Target, an XRE family transcriptional regulator from an unclassified Mesorhizobium: MQSTDIIDTVNAVLRSTRTRQRELAEFCRVTQGHVSKVLSRKVPPSAGLEADLADWLVKADSTATASGSELEEAMSRLRNAPEEHRMHILHILNNLSALV

Starting antibody Fv, numbered sequentially along each chain: VH: DVQLQESGPSLVKPSQTLSLTCSVTGDSVSSRLWSWIRKFPGNRLEYMGFVEYTGYTYYNPSLKSRISITRDTSKNQYYLDLNSVTTEDTATYYCANGRMDYWGQGTLVTVSA VL: DIVLTQSPATLSVTPGNSVSLSCRASQSVDIDLHWYQQKSHESPRLLIKYASSRMSGIPSRFSGSGSGTDFTLSINSVETEDFGMYFCQQVETVTYTFGGGTKLEIK

The two are predicted to dock like this:
Amino acid sequence: MQSTDIIDTVNAVLRSTRTRQRELAEFCRVTQGHVSKVLSRKVPPSAGLEADLADWLVKADSTATASGSELEEAMSRLRNAPEEHRMHILHILNNLSALV
Amino acid sequence: DVQLQESGPSLVKPSQTLSLTCSVTGDSVSSRLWSWIRKFPGNRLEYMGFVEYTGYTYYNPSLKSRISITRDTSKNQYYLDLNSVTTEDTATYYCANGRMDYWGQGTLVTVSA
Amino acid sequence: DIVLTQSPATLSVTPGNSVSLSCRASQSVDIDLHWYQQKSHESPRLLIKYASSRMSGIPSRFSGSGSGTDFTLSINSVETEDFGMYFCQQVETVTYTFGGGTKLEIK
Repeated sequence: MQSTDIIDTVNAVLRSTRTRQRELAEFCRVTQGHVSKVLSRKVPPSAGLEADLADWLVKADSTATASGSELEEAMSRLRNAPEEHRMHILHILNNLSALV
Repeated sequence: DVQLQESGPSLVKPSQTLSLTCSVTGDSVSSRLWSWIRKFPGNRLEYMGFVEYTGYTYYNPSLKSRISITRDTSKNQYYLDLNSVTTEDTATYYCANGRMDYWGQGTLVTVSA
Repeated sequence: DIVLTQSPATLSVTPGNSVSLSCRASQSVDIDLHWYQQKSHESPRLLIKYASSRMSGIPSRFSGSGSGTDFTLSINSVETEDFGMYFCQQVETVTYTFGGGTKLEIK
């Protein structure tokens, strides 16, 4: 028997992965306002959004664990980032280099 | 590293429930997402579903009336139950992690009278 | 469901030659396409994730390309350990689906 439903699960995973609702909304290709309403149970998710949320759960799990592999996964995503994000990535990397 | 190992019967009769166990070492069943996949004779692969760490399950719609994926965190195991099997369920069954970069060795289950 | 059609079904090659394996999707999957290798008596091994990102430990002779509906796995200078089955998988939408596979065999 399932112990939680998709909304409870997504909220828990957002918290544990420290993912912002905006990022989830971008993944699901919906507005942040719509995600907020769905996650607060003000509106039910469409069948399409439910599928996107389930897919997101798989992809969020594919993010590295809290161990050292989290950094390795982050570097892999950066190397594979679409070209249109290149300048944003370079800006982030410059900010990180200031921390060391 | 993560290791997964399937276990269960290799022969099941039609109309019975196929029950398999995946034993996990090197990671915790209670902290990750875990999947079942099967490969039919003729090399057709089918994603069956997952259980994730809060207890939510996703099932392939083609199986959802017959499939159950559960876990026992104290044994670090998760399970596949497939009800009312027919010969069309004969396949090699694999457990895998969410990224599907770690797979068990697979177990052939034959459904035959 | 998104149908993935792999071609050819069987590809015979002499070691040292290069090959390309095709995976075609019934609708766009963007870059959400993975490639697996499965040798006899082994479980599938993830080679390429997200169309072109080679997994750690996979030889550089393997490369992936494509987006949308047409994807290619290339193996430059095939080695004897490369023979086996190759599957593509879409991860754009749950439920995930696999292609029917290409068998790579010695000519």

The site was mostly helical. Heavy-chain loops met the target around Ile6, Thr9, Val13, Leu57, Val58 and Asp61, while light-chain loops reached Arg29, Ala54, Asp55 and Lys59. All structures and binding changes here were computed, not measured. Each design was compared with the template, the best design up to that point.

With light-chain Y96F, predicted affinity fell. Tyr96, in CDR-L3, had packed against the target's Asp55 and Val58 and hydrogen-bonded to Asp55. The variant could not be placed reliably. Phenylalanine lacks the hydroxyl, so losing that bond may have mattered in this template.

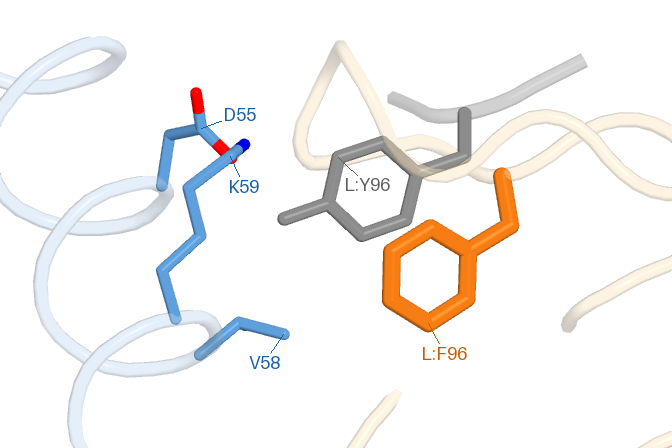
Light-chain Y96F with target Asp55, Val58 and Lys59, showing the old side chain in gray, the new in orange and the target in blue. Dashes in these pictures mark polar contacts in a single prediction; the text goes by what most predictions agree on, which may be fewer bonds.

Introducing light-chain S53I sharply lowered predicted affinity. Ser53, in CDR-L2, had no consistent contact with the target, and the variant with the bulkier, hydrophobic isoleucine had no dependable pose. The contacts did not explain the loss.

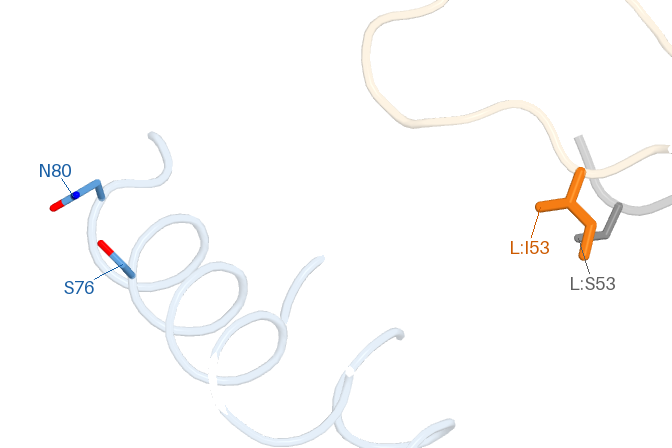
Light-chain S53I with target Ser76 and Asn80.

Heavy-chain D27G was expected to weaken binding. Asp27, in CDR-H1, had also made no lasting contact, and the variant's placement was uncertain. Glycine removes a charge and loosens the backbone, so any effect may have been indirect.

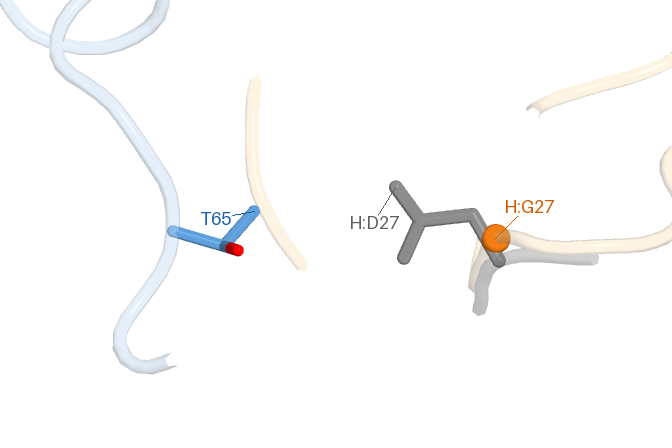
Heavy-chain D27G laid onto the template's pose, with target Thr65.

When heavy-chain G55S was made, the binder was predicted to bind worse. Gly55, in CDR-H2, had grazed the target's Gln2, Ser3 and Thr4, and no reliable pose emerged with serine. The loop may have needed glycine's backbone freedom, or had little room for a side chain.

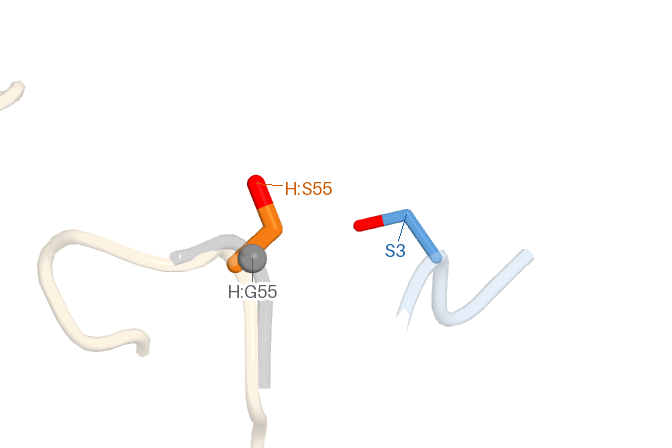
Heavy-chain G55S laid onto the template's pose, with target Ser3.

For light-chain Y50F, the computed verdict was impairment. Tyr50, in CDR-L2, had rested against the target's Lys59, whereas the variant's pose was unresolved. The ring was kept, which pointed to the hydroxyl, although no hydrogen bond to the target accounted for its value.

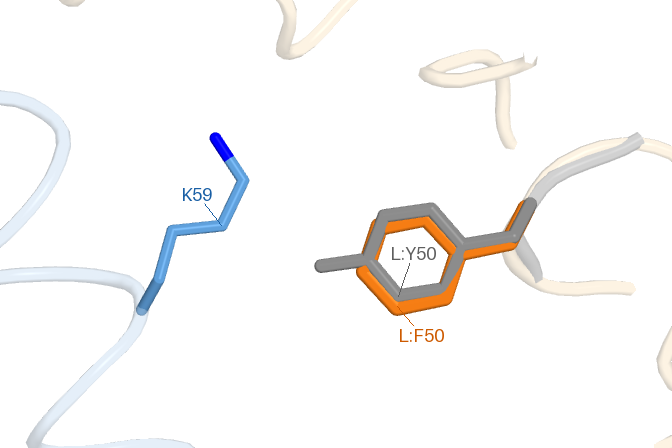
Light-chain Y50F laid onto the template's pose, with target Lys59.

With heavy-chain Y56L, modelled affinity dropped steeply. Tyr56, in CDR-H2, had lain across the target's Asp5, Ile6, Thr9 and Leu57. The variant had no trustworthy pose. Leucine is hydrophobic too, but probably could not replace a broad ring with a polar tip on this partly polar patch.

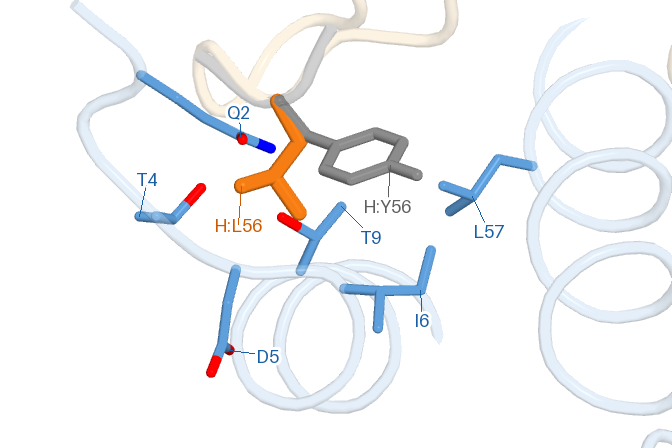
Heavy-chain Y56L laid onto the template's pose, with target Thr4, Asp5, Ile6, Thr9 and Leu57.

Introducing light-chain E92L raised predicted affinity. Glu92, in CDR-L3, had formed a salt bridge with the target's Arg29, while leucine only brushed Arg29, Asp55 and Lys59. Neighbouring light-chain Thr93 gained hydrogen bonds to the target's Asp52 and Ala51 backbone, and light-chain Tyr50 stopped packing on Lys59. Removing a negative charge near Asp55 may have let the loop settle more favorably. This design became the template.

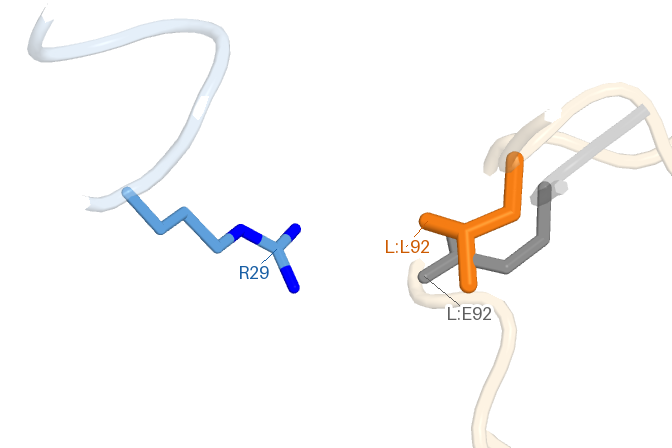
Light-chain E92L with target Arg29.

Heavy-chain R32S was expected to weaken binding greatly. Arg32, in CDR-H1, made only glancing contact with the target's Asp61 and Ala64 in this template, yet the serine variant could not be positioned with confidence. A long, positive side chain may have helped by offsetting the charge of Asp61.

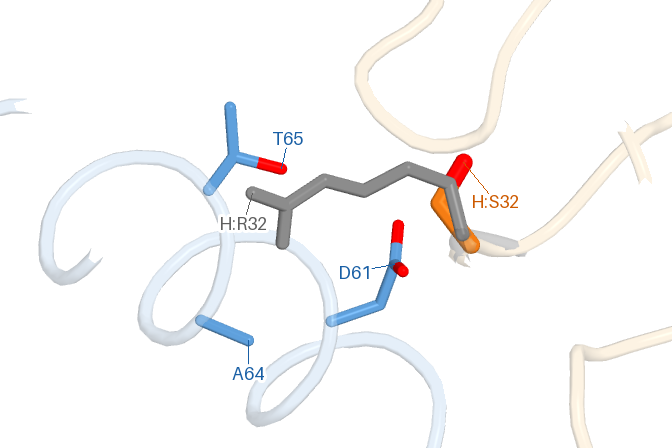
Heavy-chain R32S with target Asp61, Ala64 and Thr65.

When heavy-chain R32K was made, the binder was predicted to bind about equally well. Lysine packed against the target's Asp61, which arginine had only skimmed. Keeping both reach and positive charge seemed sufficient, but brought no clear gain, so the template retained Arg32.

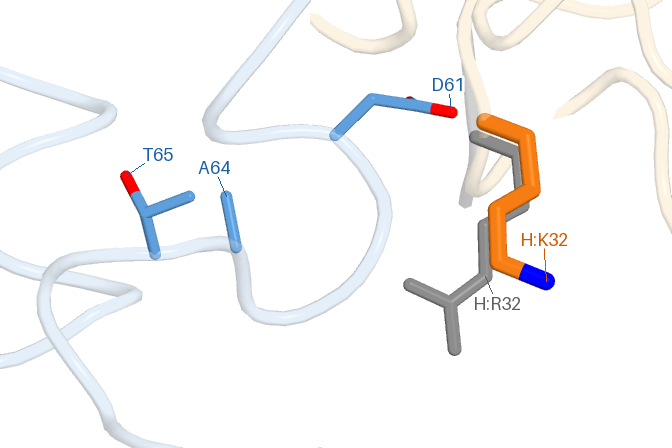
Heavy-chain R32K with target Asp61, Ala64 and Thr65.

For heavy-chain S31R, the computed verdict was essentially no change. Serine and arginine alike made marginal contact with the target's Asp61 from this CDR-H1 position. The added charge formed no salt bridge, and the edit was not kept.

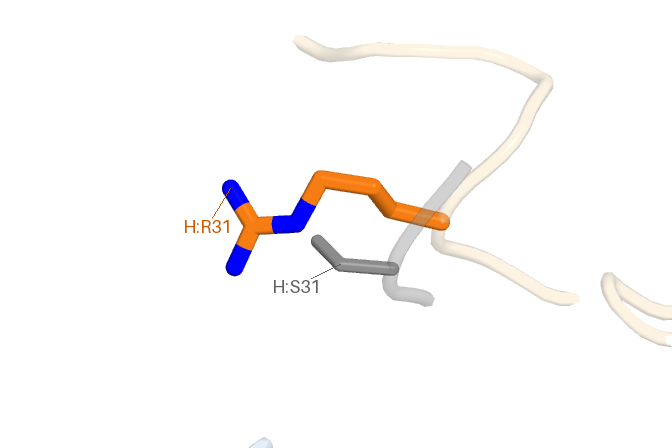
Heavy-chain S31R, with no target residue near enough to be drawn.

With heavy-chain G55D, predicted affinity fell sharply. Glycine had sat lightly against the target's Gln2, Ser3 and Thr4, and aspartate left the pose undetermined. As with serine, a side chain may have crowded or strained the loop. Negative charge near the target's Asp5 could have added to the cost.

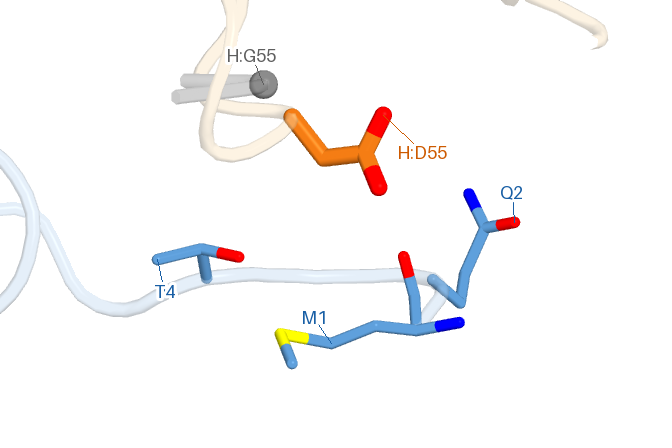
Heavy-chain G55D with target Met1, Gln2 and Thr4.

Introducing heavy-chain R32H greatly lowered modelled affinity. Arginine's light contact with the target's Asp61 and Ala64 gave way to an unreliable pose. Histidine is shorter and mostly neutral, so all three substitutions here fitted a preference for a long, positive side chain.

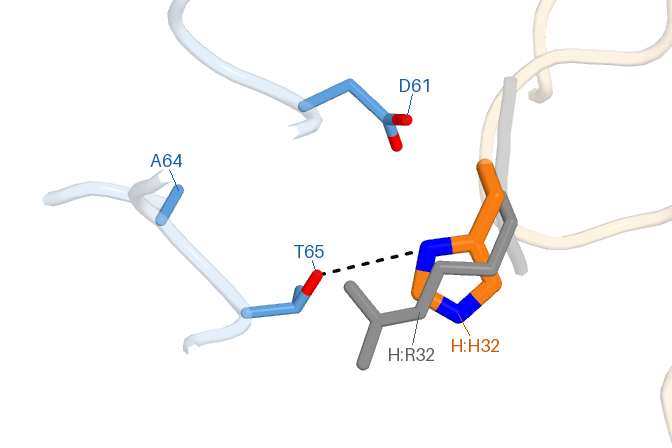
Heavy-chain R32H with target Asp61, Ala64 and Thr65.

Heavy-chain E52Y was expected to improve binding. Glu52, in CDR-H2, had packed only on the target's Thr9. Tyrosine covered Thr9, Val13, Leu57 and Asp61 and hydrogen-bonded to the Leu57 backbone. A ring probably suited this largely nonpolar surface better than a carboxylate did.

The gain came despite losses elsewhere: heavy-chain Phe50 left the target's Ala54, heavy-chain Tyr53 lost its hydrogen bond to Ser16, and light-chain Asp30 lost its salt bridge to Arg29. The edit joined light-chain E92L in the template.

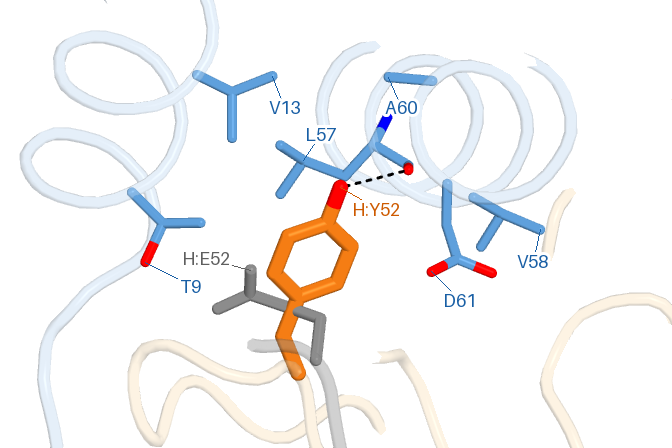
Heavy-chain E52Y with target Thr9, Val13, Leu57, Val58, Ala60 and Asp61.

When heavy-chain Y56F was made, the binder was predicted to bind worse. Phenylalanine covered the same target residues as tyrosine: Asp5, Ile6, Thr9 and Leu57. Together with the larger loss for leucine, this suggested that the ring supplied the packing and the hydroxyl added something the contacts did not reveal.

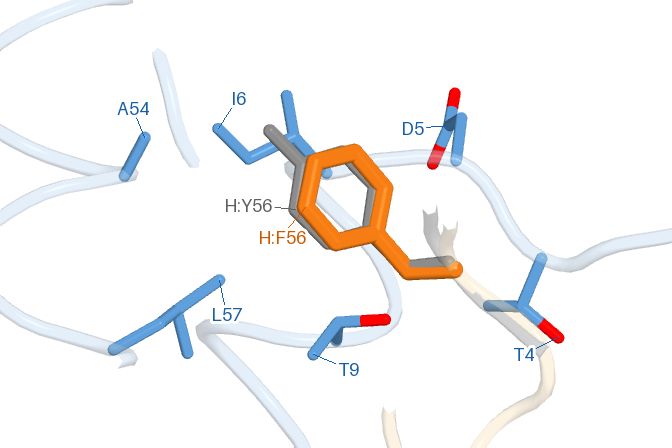
Heavy-chain Y56F with target Thr4, Asp5, Ile6, Thr9, Ala54 and Leu57.

For light-chain Y96T, the computed verdict was improvement. In this template, Tyr96 no longer bonded to the target's Asp55 and only grazed Val58. Threonine made no persistent contact, but light-chain framework residue Lys49 gained a salt bridge to the target's Glu70. Removing an underused ring may have let the binder shift. Y96F had been tested while the Asp55 bond still existed, which could explain its opposite outcome. Y96T was carried forward.

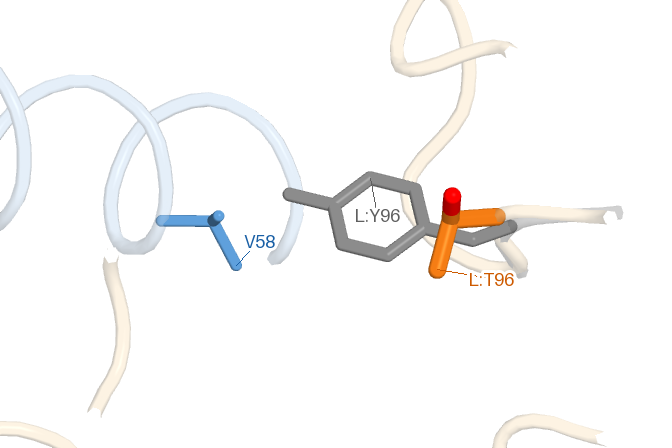
Light-chain Y96T with target Val58.

The best design combined heavy-chain E52Y with light-chain E92L+Y96T. It was predicted to bind far better than the starting Fv, with moderate confidence in the modelled interface.

Final sequences: VH: DVQLQESGPSLVKPSQTLSLTCSVTGDSVSSRLWSWIRKFPGNRLEYMGFVYYTGYTYYNPSLKSRISITRDTSKNQYYLDLNSVTTEDTATYYCANGRMDYWGQGTLVTVSA VL: DIVLTQSPATLSVTPGNSVSLSCRASQSVDIDLHWYQQKSHESPRLLIKYASSRMSGIPSRFSGSGSGTDFTLSINSVETEDFGMYFCQQVLTVTTTFGGGTKLEIK

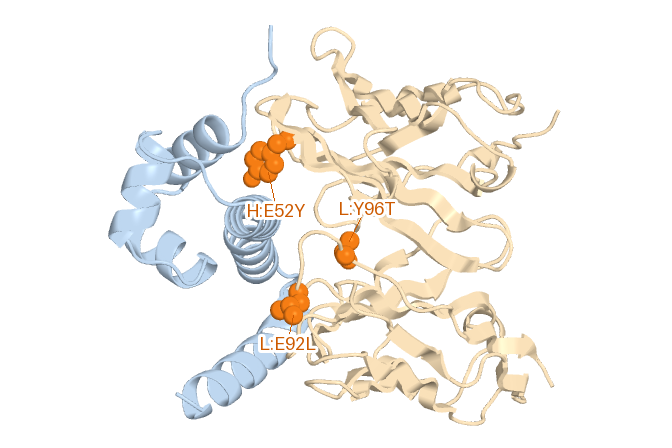
The whole final complex, with the target in pale blue, the binder in pale orange and the side chains that differ from the start as orange spheres.

For this target, the predictions favored tyrosines at heavy-chain positions 52 and 56, together covering the surface formed by Ile6, Thr9, Val13 and Leu57. They also favored glycine at heavy-chain 55 and arginine or lysine at heavy-chain 32, near the target's Asp61. In the light chain, they preferred leucine to glutamate at 92, and threonine at 96 once tyrosine had lost its bond there.

Several untested positions also carried the modelled interface. Heavy-chain Leu33 and Phe50 gave nonpolar packing on the target's Val58, and heavy-chain Thr54 hydrogen-bonded to Thr4 and Thr9. Heavy-chain Arg99 and light-chain Lys49 supplied positive charge to Glu70. Light-chain Val94 packed on Ala54 and Asp55, while Val91 joined Leu92 in backbone hydrogen bonding to Lys59.

The predictions argued against adding a side chain at heavy-chain 55, using short or neutral residues at heavy-chain 32, and removing the ring or hydroxyl of heavy-chain Tyr56. On the starting template, they also disfavored heavy-chain D27G and light-chain Y50F, S53I and Y96F. A position with little direct contact was not necessarily free to change.